The target was the Ras-associating domain of mouse afadin.

Target sequence: FHGVMRFYFQDKAAGNFATKCIRVSSTATTQDVIETLAEKFRPDMRMLSSPKYSLYEVHVSGERRLDIDEKPLVVQLNWNKDDREGRFVLKNEND

Starting minibinder: MSYLEILKKLLSPEEYEDFLRVSRFALEEAYAKGDPRELLKIAIDYMDASGKPLEVFEDFPYEFYEEDPELYYFGRRLARRIRRRRQ

Predicted starting complex, target first:
């Protein structure tokens, strides 16, 4: 199956962030998602020149980096229904 | 009438709740800044990812233009740009 996911990433200017939605397969891995986001954000991502990104799930309780073989849509579906603050953040590890 | 009320009409109840769930943080930040362009971008981005038609953002009722002509044309241009990329 598929679902729509929203990913956040920092814009260093004035503490702003950017966001992007993509349709994600339940079998897509963290690596697949990062590659899709790089393609979809191509103008901005090209300016970052070979960036190394990691995907995090962020909650009030803390952050966790996803392994490259995890399936982010499945991770999202397993979030506690009481967790109203959960979101996915793409971080540039070269910063 | 707001652009979010239009989304509510275009999406099923389940889809609209999903839109709110995945967009909550972005919507709160855009509201706090009073940034209606960002609110519209958040909505169009979800609709595009969902595979929904975007033509509705090009043909909003005239009262949207009267309230904020710049926002009206911004949404229209953004929807057209995204549709062109769907080649």

All structures and outcomes described here are computed predictions, plausible but untested by experiment.

The first variant combined the binder mutations Ile42→Leu, Ser50→Ala and Ile82→Val, and was predicted to be neutral. In helix 3, Leu42 kept the backbone hydrogen bond that isoleucine had made with target Arg6 and added packing against that residue, perhaps because leucine branches farther from the backbone. Nearby Ser50 had grazed target Val4 and Arg23, whereas alanine grazed only Val4. Position 82, in helix 5, had no lasting contact either way. The starting design remained the current lead.

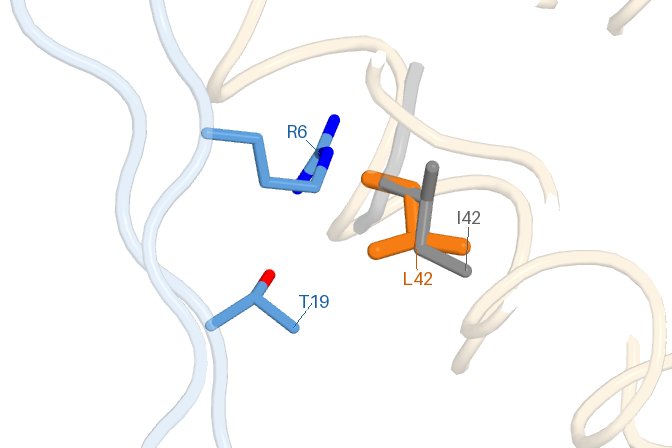
Ile42→Leu beside target Arg6 and Thr19, with the old side chain in gray, the new one in orange and target residues in blue. Each close-up shows one of several predicted models, with close polar atoms joined by dashes; the text counts only contacts that most of the models share.

Asp18→Asn, Lys41→Glu, Met47→Leu and Ile82→Val together left the ranking about the same. In helix 2, Asp18 had only brushed target Val4, while asparagine formed a hydrogen bond to its backbone. An amide can donate such a bond, which a charged carboxylate cannot. The other mutated positions lay outside the interface, and binder Ala49 lost its packing against Val4, possibly offsetting the new bond. These mutations were not kept.

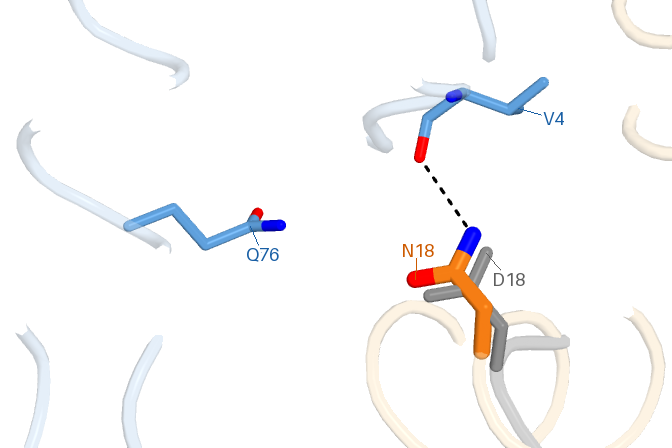
Asp18→Asn with target Val4 and Gln76.

Met1→Gly, Leu10→Lys and Ser50→Ala gave a slight predicted gain. Neither the binder's first residue nor position 10 in helix 1 engaged the target, and Ala50, like the serine before it, only skimmed target Val4 and Arg23. Binder Glu29 even lost its packing against target Phe17, so the contacts did not explain the gain. This variant became the current lead.

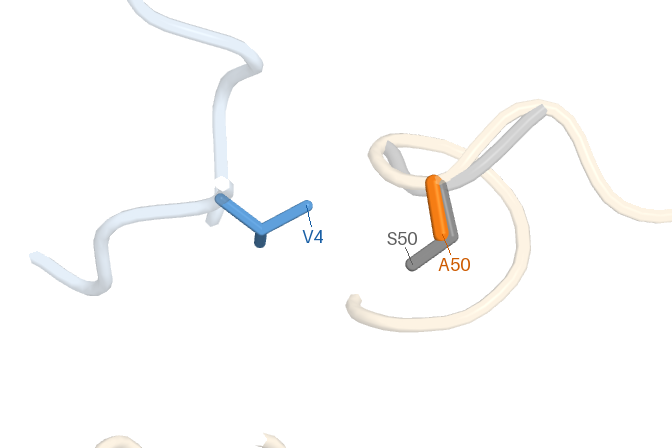
Ser50→Ala next to target Val4.

A variant carrying Phe25→Glu, Ile42→Leu, Tyr46→Phe and Ala50→Val ranked far worse and was discarded. In the current lead, Phe25 in helix 2 rested against target Tyr8 and Arg87, while Tyr46 in helix 3 covered target Val4 and Cys21. The variant could not be placed reliably on the target, so its contacts were unknown. Replacing an aromatic ring with a charged carboxylate plausibly removed useful packing, but the missing hydroxyl at 46 or the bulkier valine at 50 could also have contributed.

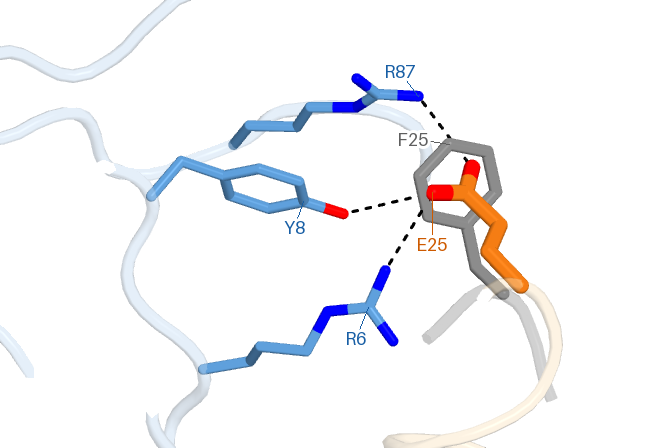
Phe25→Glu with target Arg6, Tyr8 and Arg87, the old binder superimposed on the new pose.

The combination of Asp18→Asn, Ile42→Leu and Phe74→Tyr was predicted to be neutral. Asn18 again bonded to the backbone of target Val4, and Leu42 preserved the backbone hydrogen bond with target Arg6, this time without extra packing. Position 74 in helix 5 stayed out of the interface. Meanwhile, binder Asp45 lost its salt bridge to target Lys20, and Ala49 its packing against Val4, which may have cancelled any benefit. The current lead was unchanged.

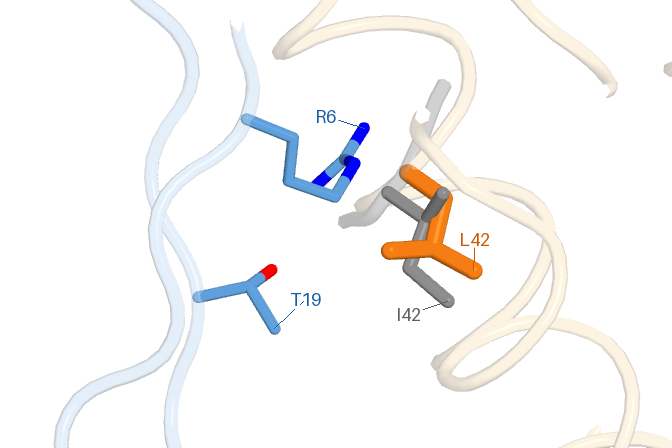
Ile42→Leu alongside target Arg6 and Thr19.

With Asp18→Asn, Ile42→Leu, Ala43→Met and Glu66→Phe, the design was a slightly better predicted binder. Asn18 turned a glancing contact with target Val4 into a hydrogen bond to its backbone, and Leu42 added packing to its bond with target Arg6. Binder Arg24 also moved from target Arg84, a like charge, to lie against Glu85. Positions 43 in helix 3 and 66 in helix 4 made no steady target contact. However, Asn18 and Leu42 had just appeared together in a neutral variant, so Met43 or Phe66 may have helped indirectly. All four mutations entered the current lead.

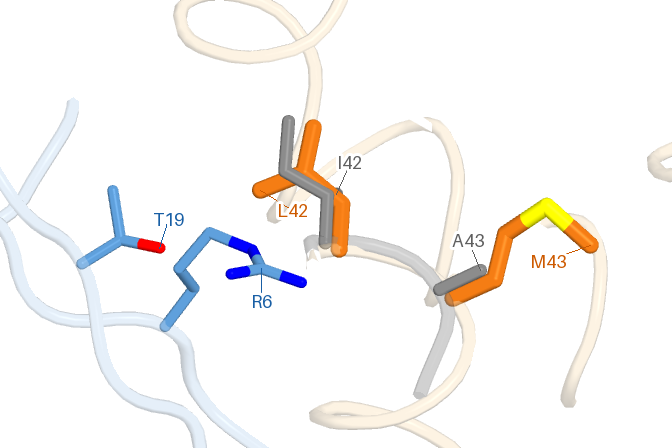
Ile42→Leu and Ala43→Met with target Arg6 and Thr19.

Arg21→Gly, Phe25→Leu, Lys33→Leu and Asp45→Gln produced a large predicted loss and were dropped. No dependable binding pose emerged, but the old contacts suggested why. Asp45 in helix 3 had formed salt bridges with target Arg6 and Lys20 and a hydrogen bond to the backbone of Cys21, and neutral glutamine cannot make salt bridges. Phe25 had spread across target Tyr8, Glu85, Gly86 and Arg87, a surface that leucine might cover less well. Arg21 had merely sat near the like-charged target Arg84, and Lys33 had grazed target Asn16, although glycine at 21 could have loosened helix 2.

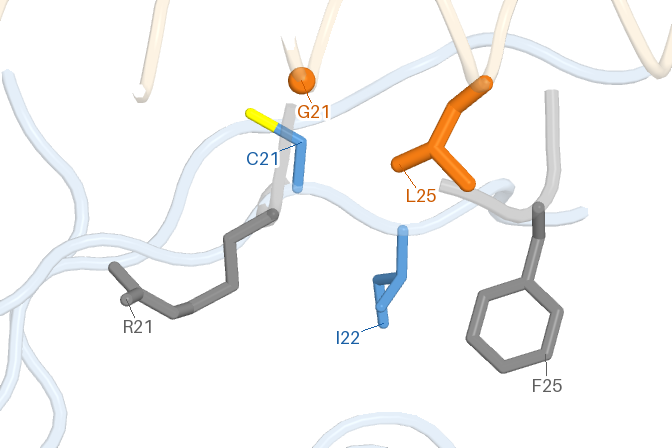
Phe25→Leu and Arg21→Gly with target Cys21 and Ile22, the old binder overlaid on the new pose.

Next came Ser2→Pro, Phe25→Glu, Tyr46→Phe and Ala50→Val, which were predicted to weaken binding greatly. Ser2 in helix 1 had no regular target contact to lose. The other three mutations had already appeared together in a variant that, like this one, lacked a trustworthy pose. The repetition pointed toward that shared trio, which altered both aromatic contacts and the position bordering target Val4 and Arg23, without singling out a member. The current lead stood.

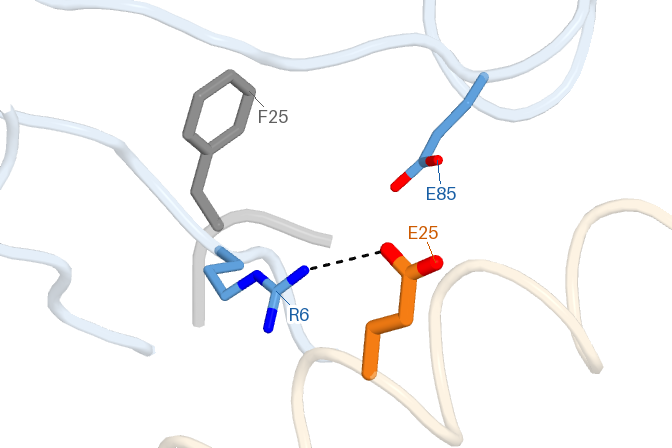
Phe25→Glu with target Arg6 and Glu85, the old binder superimposed on the new pose.

Ser23→Gln, Phe25→Glu, Ala50→Val and Val56→Ala made a far poorer predicted binder, which was set aside. Its position on the target was uncertain. Ser23 in helix 2 had hydrogen-bonded to target Arg6 and nestled against it, where a longer glutamine might not fit, while Val56 in helix 4 had been outside the interface. Because Tyr46 was intact here, suspicion grew around the recurring Glu25 and Val50, though the change at 23 offered another explanation.

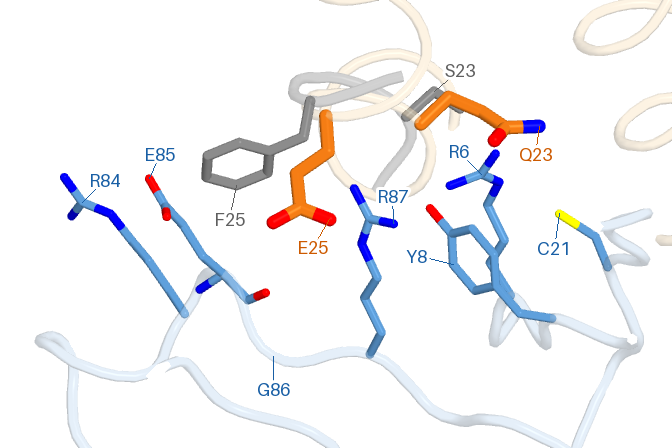
Phe25→Glu and Ser23→Gln with target residues including Arg6, Tyr8 and Arg87, the old binder overlaid on the new pose.

Pro61→Ala, Gly75→Leu and Ile82→Val were predicted to be strongly deleterious and were not adopted. None of these positions in helices 4 and 5 had touched the target consistently, so direct contacts did not explain why the pose became unreliable. Val82 had been tolerated in earlier variants. One possibility was that leucine needed more room than Gly75 left, disturbing the binder's own fold.

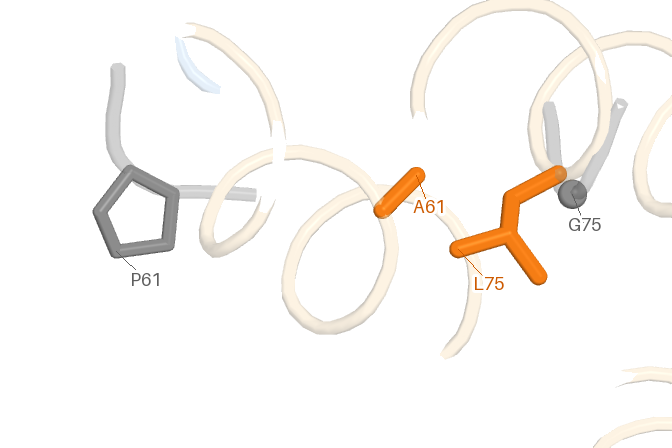
Pro61→Ala and Gly75→Leu, the old binder superimposed on the new pose, with no target residue near enough to draw.

The variant with Leu42→Ile, Phe60→Pro and Asp68→Asn ranked far worse, leaving the current lead in place. It yielded no convincing complex. Leu42 had packed against target Arg6, but isoleucine had supported the interface in earlier leads, making that reversion an unlikely sole cause. Neither Phe60 nor the loop residue Asp68 had engaged the target. Proline lacks the backbone hydrogen needed for helical hydrogen bonding, so Pro60 may have disrupted helix 4.

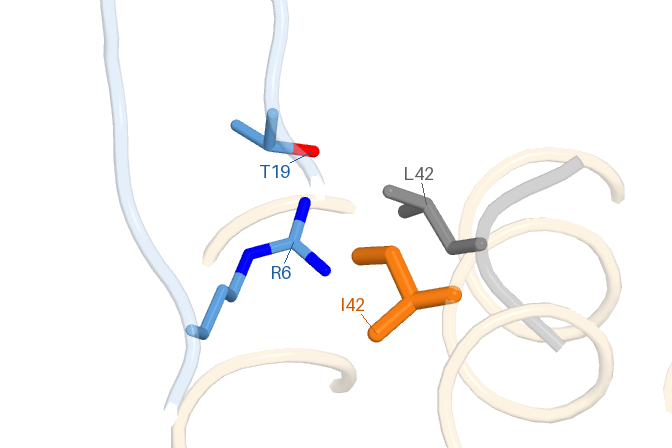
Leu42→Ile beside target Arg6 and Thr19.

Introducing Ser23→Asp, Ala26→Thr, Leu42→Gln and Tyr46→Met brought a large predicted loss. All four positions had faced the target's strands: Ser23 and Leu42 met Arg6, Tyr46 lay on Val4 and Cys21, and Ala26 in helix 2 packed against Tyr8 and shared a backbone hydrogen bond with it. The new contacts could not be modelled with confidence. Threonine may have crowded Tyr8, and glutamine may have spoiled nonpolar packing at 42. Offering Arg6 a negative charge at 23 did not rescue the combination, which was rejected.

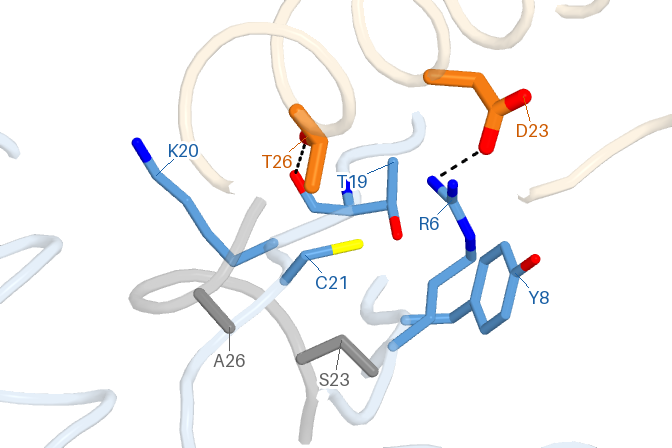
Ala26→Thr and Ser23→Asp with target Arg6, Tyr8, Thr19, Lys20 and Cys21, the old binder overlaid on the new pose.

Pro36→Glu, Ile44→Tyr and Pro61→Ala were predicted to be beneficial, and this variant became the current lead. Positions 36 and 44 in helix 3 and 61 in helix 4 had no steady target contact before or after. Binder Arg24 returned from target Glu85 to Arg84, and binder Arg85 approached target Lys20, like-charge pairings that did not explain a gain. Replacing helical prolines may instead have steadied the fold. The presence of Ala61 here also made Gly75→Leu the likelier cause of the earlier loss involving both.

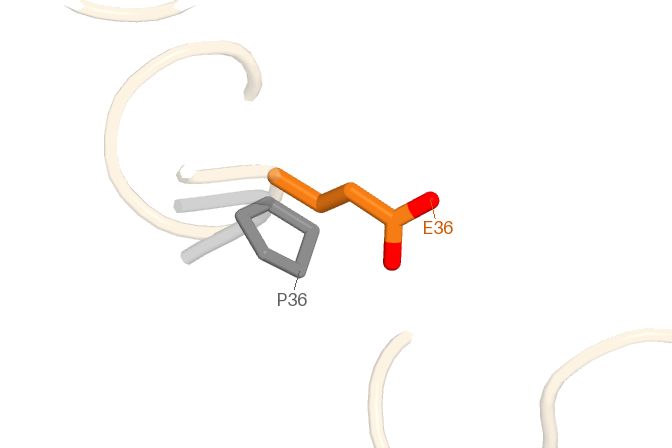
Pro36→Glu, with no target residue near enough to draw.

Ser23→Met, Lys33→Thr and Ala50→Trp ranked far worse and were not carried forward. Small side chains had sat against target Arg6 at position 23 and just within reach of target Val4 at position 50, while Lys33 had only brushed target Asn16. Methionine and tryptophan may have been too bulky for those sites, although without a reliable pose this remained an inference.

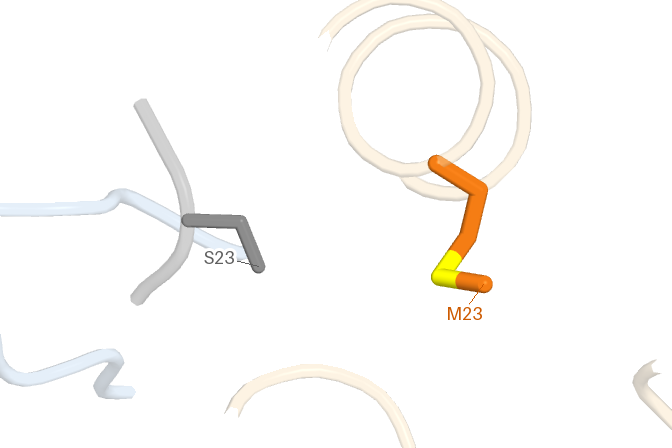
Ser23→Met, the old binder superimposed on the new pose, with no target residue near enough to draw.

The best design overall carried Met1→Gly, Leu10→Lys, Asp18→Asn, Pro36→Glu, Ile42→Leu, Ala43→Met, Ile44→Tyr, Ser50→Ala, Pro61→Ala and Glu66→Phe. It ranked far better than the start, and its interface was predicted with confidence.

Final sequence: GSYLEILKKKLSPEEYENFLRVSRFALEEAYAKGDERELLKLMYDYMDAAGKPLEVFEDFAYEFYFEDPELYYFGRRLARRIRRRRQ

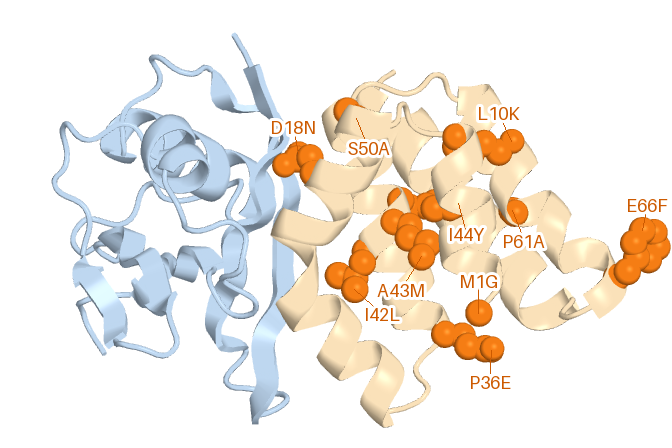
The whole final complex, with the target in pale blue, the binder in pale orange and side chains that differ from the start as orange spheres.

For this target, the predictions favored a binder that laid helices 2 and 3 against the strands. On helix 2, that meant an aromatic Phe25 against target Tyr8, Phe17 and Arg87, a small Ala26 against Tyr8 and Phe17, and Val22 and a small, polar Ser23 against Arg6. On helix 3, it meant an acidic Asp45 pairing with target Arg6 and Lys20, an aliphatic residue at 42 beside Arg6, and Tyr46 and a compact Ala49 over Val4 and Cys21. Binder Asn18 added a hydrogen bond to the Val4 backbone, though that did not always improve the ranking.

The predictions disfavored combinations that replaced Phe25, neutralized Asp45, enlarged residue 23, put valine or tryptophan at 50, or risked the fold with Pro60 or Leu75. Because mutations always came in groups, each individual preference was an inference. The predicted gains came from variants that preserved the central contacts while changing the interface modestly and revising the helices behind it.